A phenylalanine near the C-terminus of the target, a nucleotidyltransferase from Cyanophyceae, marked one end of a largely helical site where hydrophobic side chains lay among charged ones. A 94-residue minibinder was varied against this site. All structures and binding outcomes were computed, not measured.

Target sequence: MIIKDELRVDATLRNLQIIGEAVKQIPREMRNKYPRVEWLEIAGLRDILVHAYFSLENEIIWDIIQTKIIPLKSEVEIIINQEFE

Starting binder: RRLSEFRALLESGELSPDERAEIIKDDKEDRPFVYLLMIEYAASVFSPEAFHDEEAARQHDKIARLVLDLFSVLIPEEDSKEFAEDIREYRRRE

This is the structural model for those sequences.
């Protein structure tokens, strides 16, 4: 099943904005404890992709998301388990 | 107990006013946990599982609505001072 590109682009940018803004709220102490996460780079990712959107192929945009966001999800699960469980 | 309650509420795709108020409640120790959950579930939209599984896609839609609602309330318009300092330092080294 293929999702239409227009709707996927809007949802992608919206979710990247949520991620970037929430990352900004994570305390420095916690950020320092988990340096594998590229906290500062991820915080700006939505703005970078919005600027580059019409310059990059969709496959390249998706590859950037997979290389940055999927590892973030895994690390956040680890952080939650270690700090709050 | 609190952790599993938040997970269950987000995965349900619905919040009552009382449940929403509990999540929004200002608690220093719990607030980073809420932000981390917002990150985790927003990122799940990009999971390969969601791409191949129609049931997973519906769950992401429910969760995305909750994350958007919480985002509008929990995320301030301004960056924290701490984070802004870190961004300035990062940019200086580049």
């Amino acid at each position: 099943m293929i999702i239409k590109d227009e709707l996927r682009v809007d949802a992608t940018l919206r979710n990247l904005q949520i991620i970037g803004e929430a990352v900004k709220q994570i305390p420095r102490e916690m950020r320092n404890k988990y340096p594998r996460v590229e906290w500062l780079e991820i915080a700006g990712l939505r703005d970078i992709l919005v600027h580059a959107y019409f310059s990059l192929e969709n496959e390249i945009i998706w590859d950037i998301i997979q290389t940055k966001i999927i590892p973030l999800k895994s690390e956040v699960e680890i952080i939650i388990n270690q700090e709050f469980e | 107990r609190r952790l599993s309650e938040f997970r269950a509420l987000l995965e349900s795709g619905e919040l009552s006013p009382d449940e929403r108020a509990e999540i929004i409640k200002d608690d220093k120790e719990d607030r980073p946990f809420v932000y981390l959950l917002m990150i985790e579930y927003a990122a799940s939209v990009f999971s390969p599982e969601a791409f191949h599984d129609e049931e997973a896609a519906r769950q992401h839609d429910k969760i995305a609505r909750l994350v958007l609602d919480l985002f509008s309330v929990l995320i301030p318009e301004e960056d924290s001072k701490e984070f802004a300092e870190d961004i300035r330092e990062y940019r200086r080294r580049e």

Each candidate was compared with the parent, the best design up to that point. Mutated residues belong to the binder, and the residues they contact belong to the target.

The first candidate combined Leu68→Met and Tyr90→Phe, at positions that touched target Arg14 and Leu40, respectively. The modeled complex suggested essentially unchanged binding, and the parent was kept. Both contacts survived and Met68 also reached Ile18, so the tyrosine hydroxyl appeared dispensable.

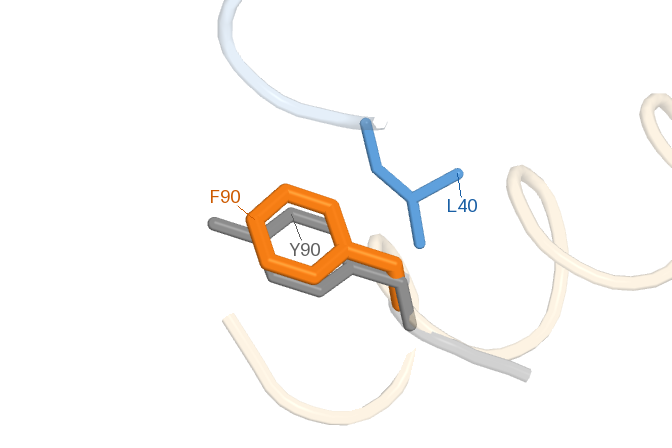
Tyr90→Phe beside target Leu40, with the old side chain gray, the new one orange and target residues blue. The close-ups each come from a single predicted structure, whose polar contacts are dashed; a bond that most other predictions lack is treated as absent in the text.

Arg7→Leu, Glu29→Arg and Leu36→His came next. Arg7 had paired with target Glu85, Glu29 had grazed Phe84, and Leu36 had rested against Ile26, Val76, Ile79, Ile80 and Phe84. Binding probably deteriorated sharply. No reliable pose emerged; a polar histidine in that hydrophobic patch was a plausible cause, though not an isolated one.

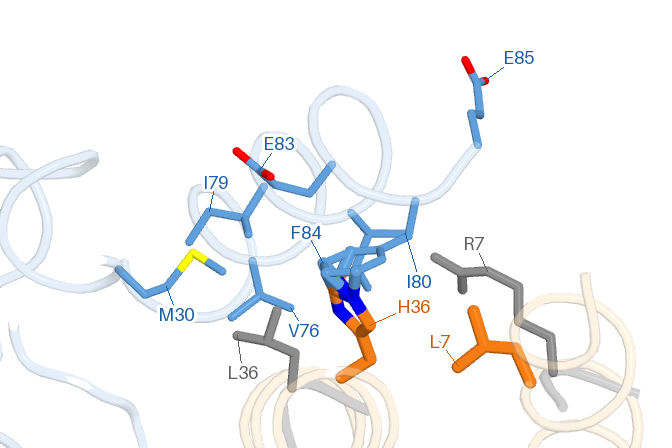
Leu36→His and Arg7→Leu with target Val76, Ile79, Ile80, Phe84 and Glu85.

Ala42→Val altered a contact with target Asn15, Ile18 and Ile19, while Phe51→Gln replaced a ring that scarcely reached Arg8. Affinity was estimated to be higher, and this candidate became the parent. Val42 lay against Asn15 and Ile19, Gln51 met Trp62, and binder Arg91 gained a salt bridge to Asp47. Valine may have filled its space better, but neither mutation was tested alone.

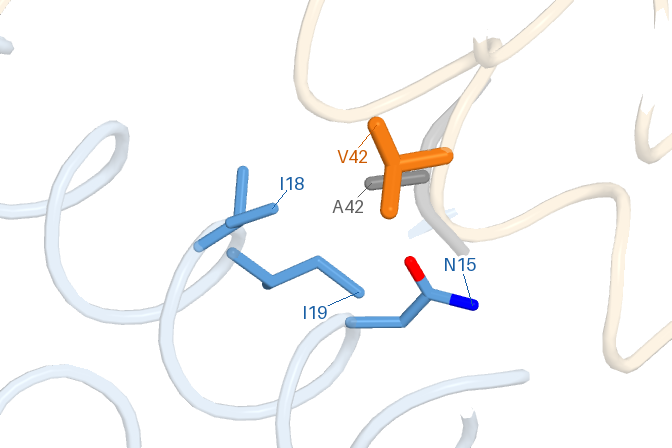
Ala42→Val with target Asn15, Ile18 and Ile19.

Met38→Glu changed a residue without a steady target contact, and Arg91→Asn changed the partner of target Asp47. Predicted affinity decreased greatly, and the complex could not be placed with confidence. Losing the ion pair or adding charge to a hydrophobic helix could each have contributed.

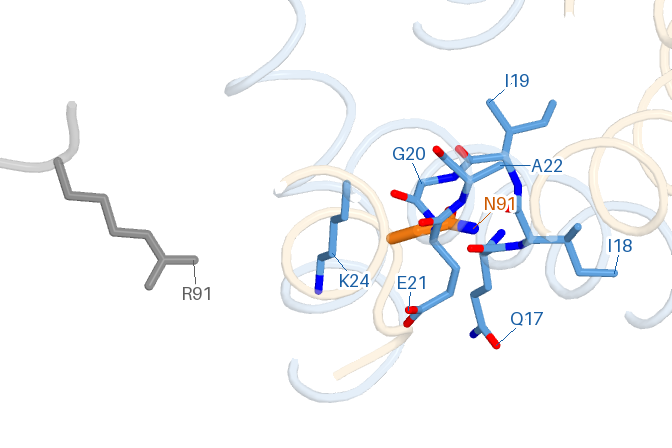
Arg91→Asn, with the variant laid onto the earlier design's pose and target Gln17 to Ala22 and Lys24 drawn.

Phe33→Asn, Leu36→Met and Leu68→Phe followed. Phe33 had contacted target Ile80 and Phe84, Leu36 the patch around Val76, and Leu68 Ile18. The predicted result was impaired binding. Met36 and Phe68 retained their partners, whereas Asn33 lost Ile80, suggesting that a small polar residue covered this surface poorly.

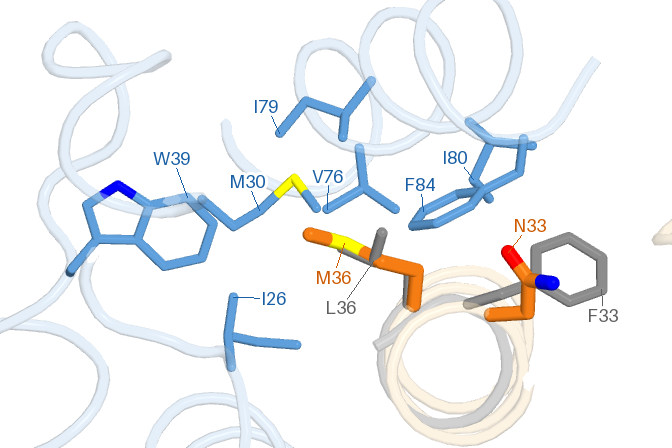
Leu36→Met and Phe33→Asn with target Ile26, Val76, Ile79, Ile80 and Phe84.

Another candidate carried Lys28→Glu, Phe33→Leu and Glu40→Arg. Lys28 had no stable partner, Phe33 touched target Ile80 and Phe84, and Glu40 sat near the like-charged Glu77. Together the mutations were predicted to help binding, and all were carried forward. Glu28 made no steady contact, and Leu33 preserved both hydrophobic ones. Arg40, despite neighboring Lys73, formed a salt bridge with Glu77, as did binder Arg7. Relief of acid–acid repulsion was a likely contributor.

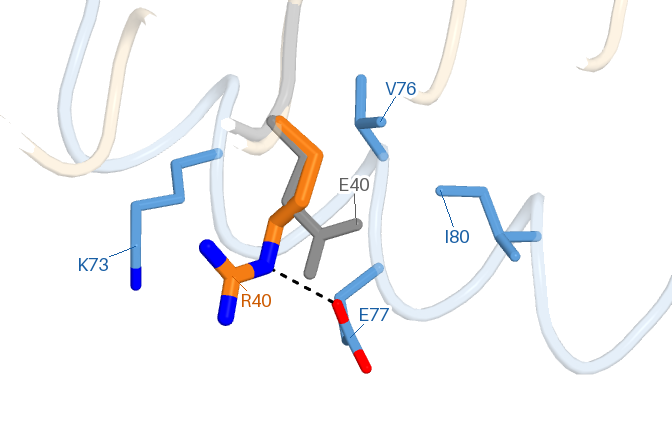
Glu40→Arg with target Lys73, Val76, Glu77 and Ile80.

Arg40→Thr and Val42→Ile then altered the contacts with target Lys73 and Glu77, and with Asn15 and Ile19. The model indicated little change in binding, so the parent stood. Thr40 touched Val76, and Ile42 added Ile18. Either the salt bridge at position 40 mattered less than the absence of an acid, or the extra packing offset its loss.

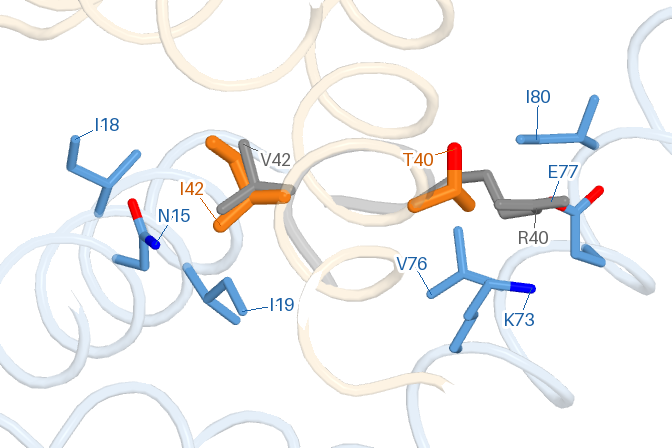
Arg40→Thr and Val42→Ile with target Asn15, Ile18, Ile19, Lys73, Val76 and Glu77.

Leu37→Gln and Val45→Ala replaced residues that only brushed target Ile80 and Asn15. Binding probably weakened greatly. Gln37 leaned on Ile80, Ala45 remained peripheral, and the bridge from binder Arg7 to Glu77 disappeared. The direct contacts explained little; the original residues may have supported the binder's own fold.

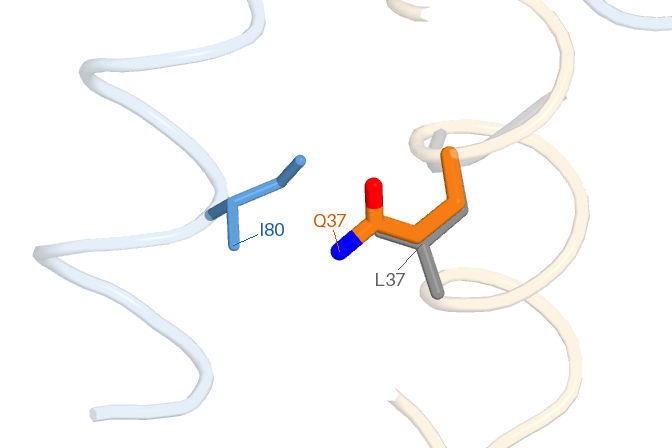
Leu37→Gln beside target Ile80.

Arg40→Ile was paired with Ala43→Glu. Both original residues touched target Lys73, and Arg40 also bridged to Glu77. Estimated affinity was lower than the parent's. Ile40 contacted Lys73, Val76 and Glu77, while Glu43 hydrogen-bonded to the Lys73 backbone and pressed against Ile19 and Ile69. Because threonine had been tolerated at position 40, a carboxylate among isoleucines was the likelier liability.

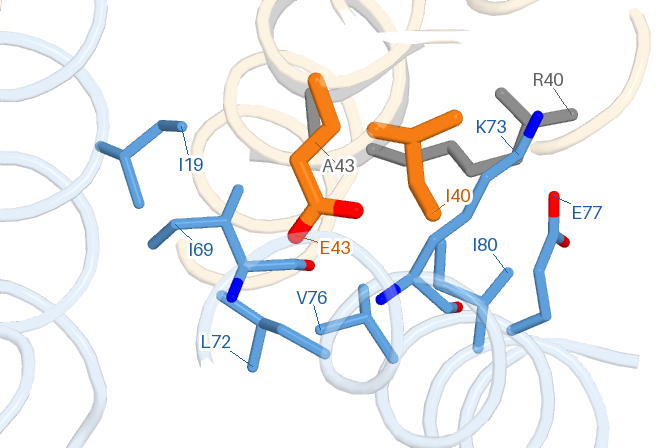
Arg40→Ile and Ala43→Glu with target Ile19, Ile69, Lys73, Val76 and Glu77.

Phe6→Ile changed a residue with no persistent target contact, and Phe83→Ile one that touched target Lys24, Arg31, Leu40 and Ala43. Computed affinity increased, making this the new parent. Ile6 still lacked a steady partner and Ile83 retained only Lys24, although binder Arg7 gained a hydrogen bond to Asn81. The contacts did not clearly account for the improvement.

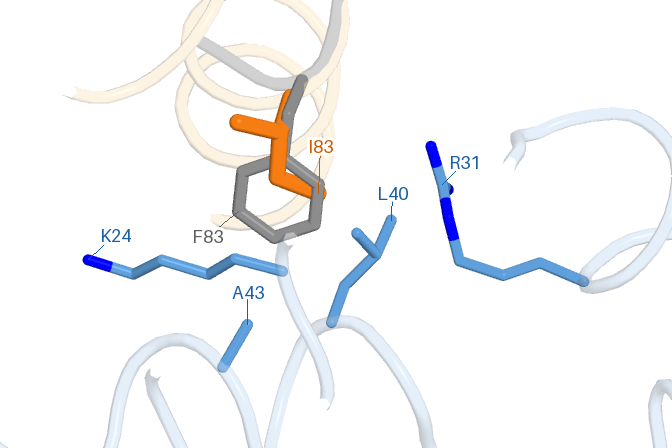
Phe83→Ile with target Lys24, Arg31, Leu40 and Ala43.

Asp30→Asn, Met38→Gln and Arg91→Asn were introduced together. Asp30 had rested on target Phe84, Met38 had skimmed Ile18 and Ala22, and Arg91 had paired with Asp47. The prediction was a severe impairment. Asn30 and Asn91 made only marginal contacts, while Gln38 met Ile18. As before, loss of the Asp47 bridge coincided with a polar residue at position 38, leaving their effects inseparable.

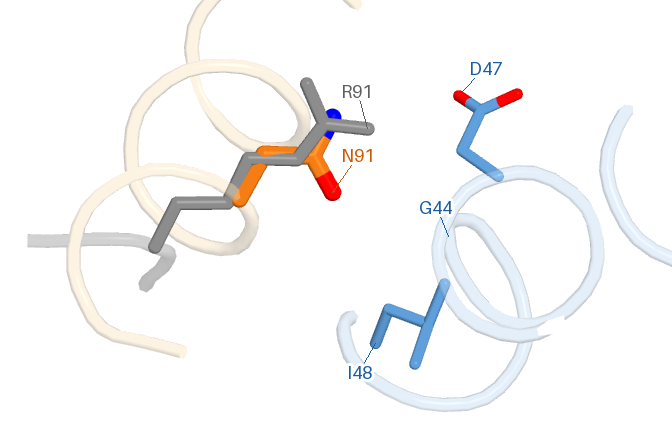
Arg91→Asn with target Gly44, Asp47 and Ile48, the old binder laid onto the new pose.

Leu68→Met recurred with Asp86→Leu. Leu68 touched target Ile18, and Asp86 touched Leu40 and bridged to Arg28 and Arg31. The pair was predicted to hinder binding. Met68 kept Ile18, but Leu86 contacted Val50 instead of the arginines. Since Met68 had been tolerated earlier, the lost ion pairs were the more probable cause.

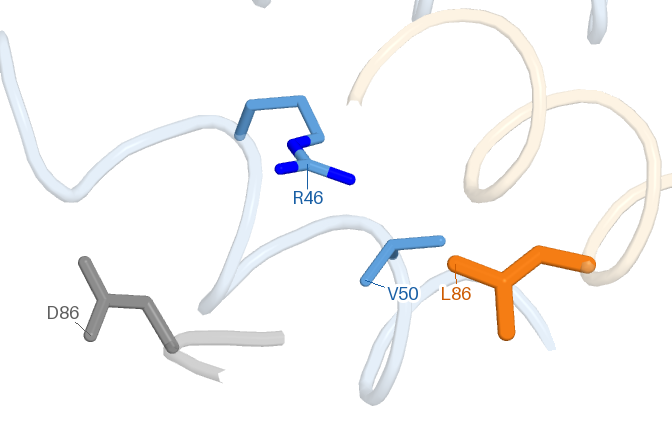
Asp86→Leu with target Arg46 and Val50, the old binder laid onto the new pose.

Arg7→Met, Val42→Tyr and Ser47→His affected polar links to target Glu77 and Asn81, packing against Asn15 and Ile19, and faint contacts with Ile70 and Lys73, respectively. The modeled complex suggested much looser binding. The binder shifted, Met7 had no steady partner, and binder Arg40 also lost Glu77. Tyr42 added Ile18 and His47 met Lys73, but their bulk may have displaced the helix.

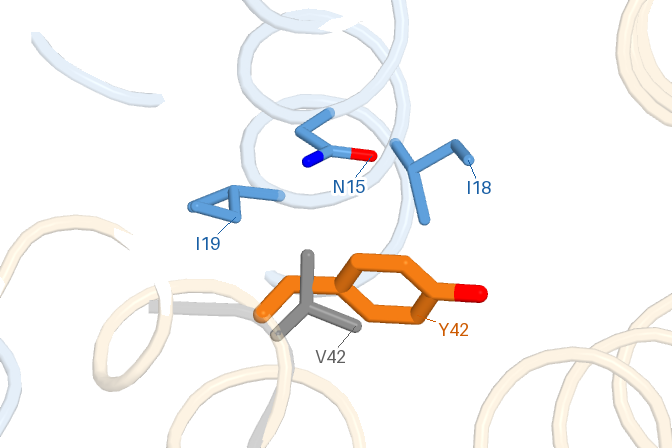
Val42→Tyr with target Asn15, Ile18 and Ile19.

In the candidate with Leu3→Asn, Val42→Gln and Leu68→Val, the original residues had contacted target Ile80, Phe84 and Glu85; Asn15 and Ile19; and Ile18, respectively. Binding probably declined steeply. Asn3 was left with glancing contacts, Gln42 lay against Ile18 and Ile19, and Val68 kept Ile18. Two amides facing hydrophobic surfaces offered a reasonable explanation.

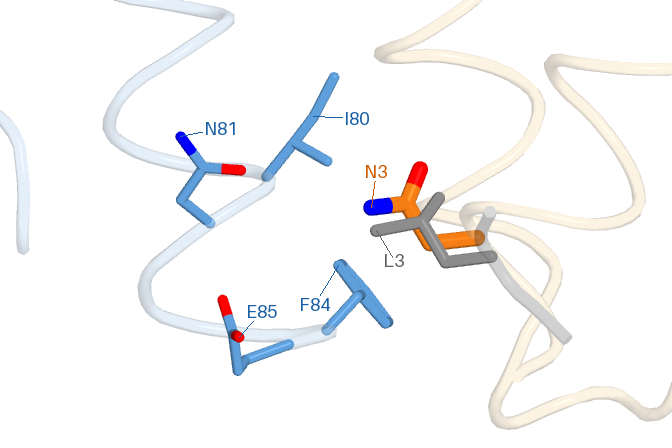
Leu3→Asn with target Ile80, Asn81, Phe84 and Glu85.

Leu37→Gly and Ser47→Tyr changed residues in light contact with target Ile80, and with Ile70 and Lys73. Affinity was estimated to be far below the parent's. Both replacements remained peripheral, but the pose moved and binder Arg7 lost Glu77 and Asn81. Glycine may have destabilized the helix, or tyrosine may have disturbed the adjoining loop.

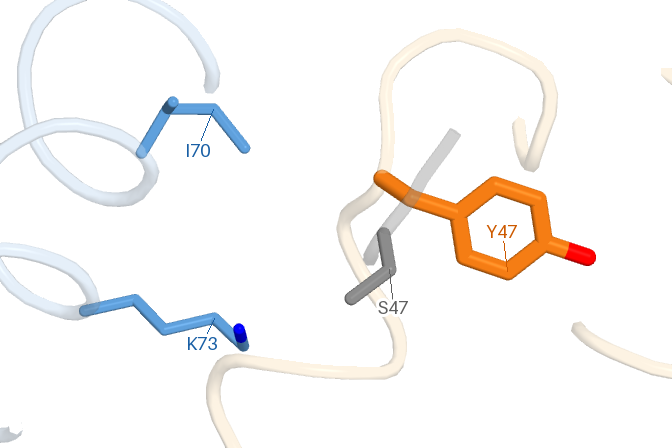
Ser47→Tyr with target Ile70 and Lys73.

Arg40→Tyr, Gln51→Leu and Asp86→Glu were then combined. Arg40 had bridged to target Glu77, Gln51 had touched Ile2, and Asp86 had paired with Arg28 and Arg31. Predicted affinity decreased. Tyr40 lay against Lys73 and Glu77, Leu51 met Trp62, and Glu86 held no steady contact. Negative charge alone thus seemed insufficient at position 86, although the other mutations may have contributed.

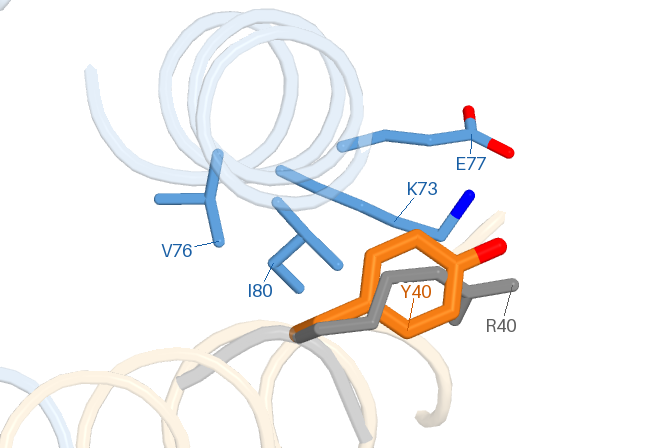
Arg40→Tyr with target Lys73, Val76, Glu77 and Ile80.

Val45→Gln and Ser47→Gln replaced residues at the fringes of target Asn15, and of Ile70 and Lys73. The computed verdict was a large impairment. Gln45 had no stable partner, Gln47 stayed marginal, and binder Arg7 lost both polar links. The local contacts revealed little, so an effect on binder geometry was possible.

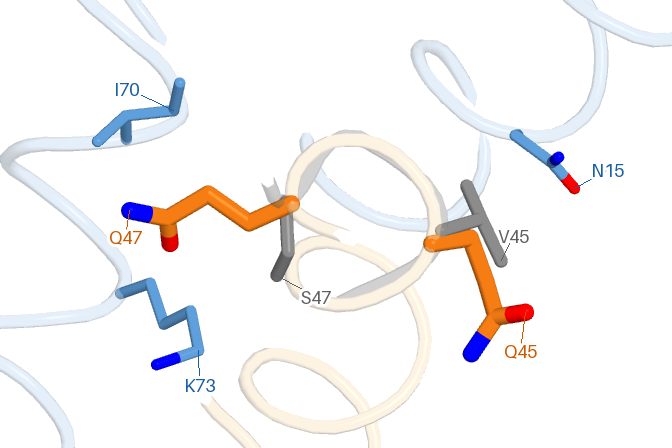
Ser47→Gln and Val45→Gln with target Asn15, Ile70 and Lys73.

The best design carried Phe6→Ile, Lys28→Glu, Phe33→Leu, Glu40→Arg, Ala42→Val, Phe51→Gln and Phe83→Ile. It had a confidently modeled interface and was predicted to bind far better than the starting design.

Final binder: RRLSEIRALLESGELSPDERAEIIKDDEEDRPLVYLLMIRYVASVFSPEAQHDEEAARQHDKIARLVLDLFSVLIPEEDSKEIAEDIREYRRRE

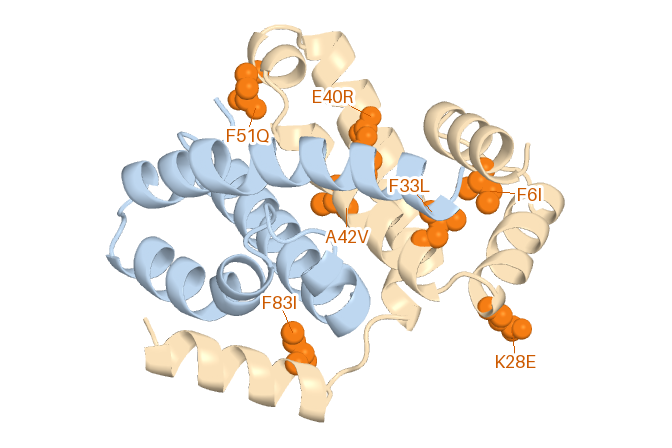
The final complex, with the target pale blue, the binder pale orange and side chains differing from the start shown as orange spheres.

Overall, the predictions favored a hydrophobic central helix flanked by matched charges. Binder Leu3, Leu33 and Leu36 covered target Ile80 and Phe84, and valine or isoleucine suited position 42, against Ile19. Binder Ile39 and Phe46 made extensive hydrophobic contacts but were never varied. The favored charges were binder Arg7 near target Glu77, Asp86 against Arg28 and Arg31, and Arg91 against Asp47. Binder position 40 accepted arginine or, alongside Ile42, threonine.

The predictions disfavored acids at binder positions 40 and 43, polar residues at 3, 33, 36, 38 and 42, larger residues at 47, and replacement of Leu37 or Val45 despite their sparse contacts. Because every candidate carried multiple mutations, these preferences remained inferences.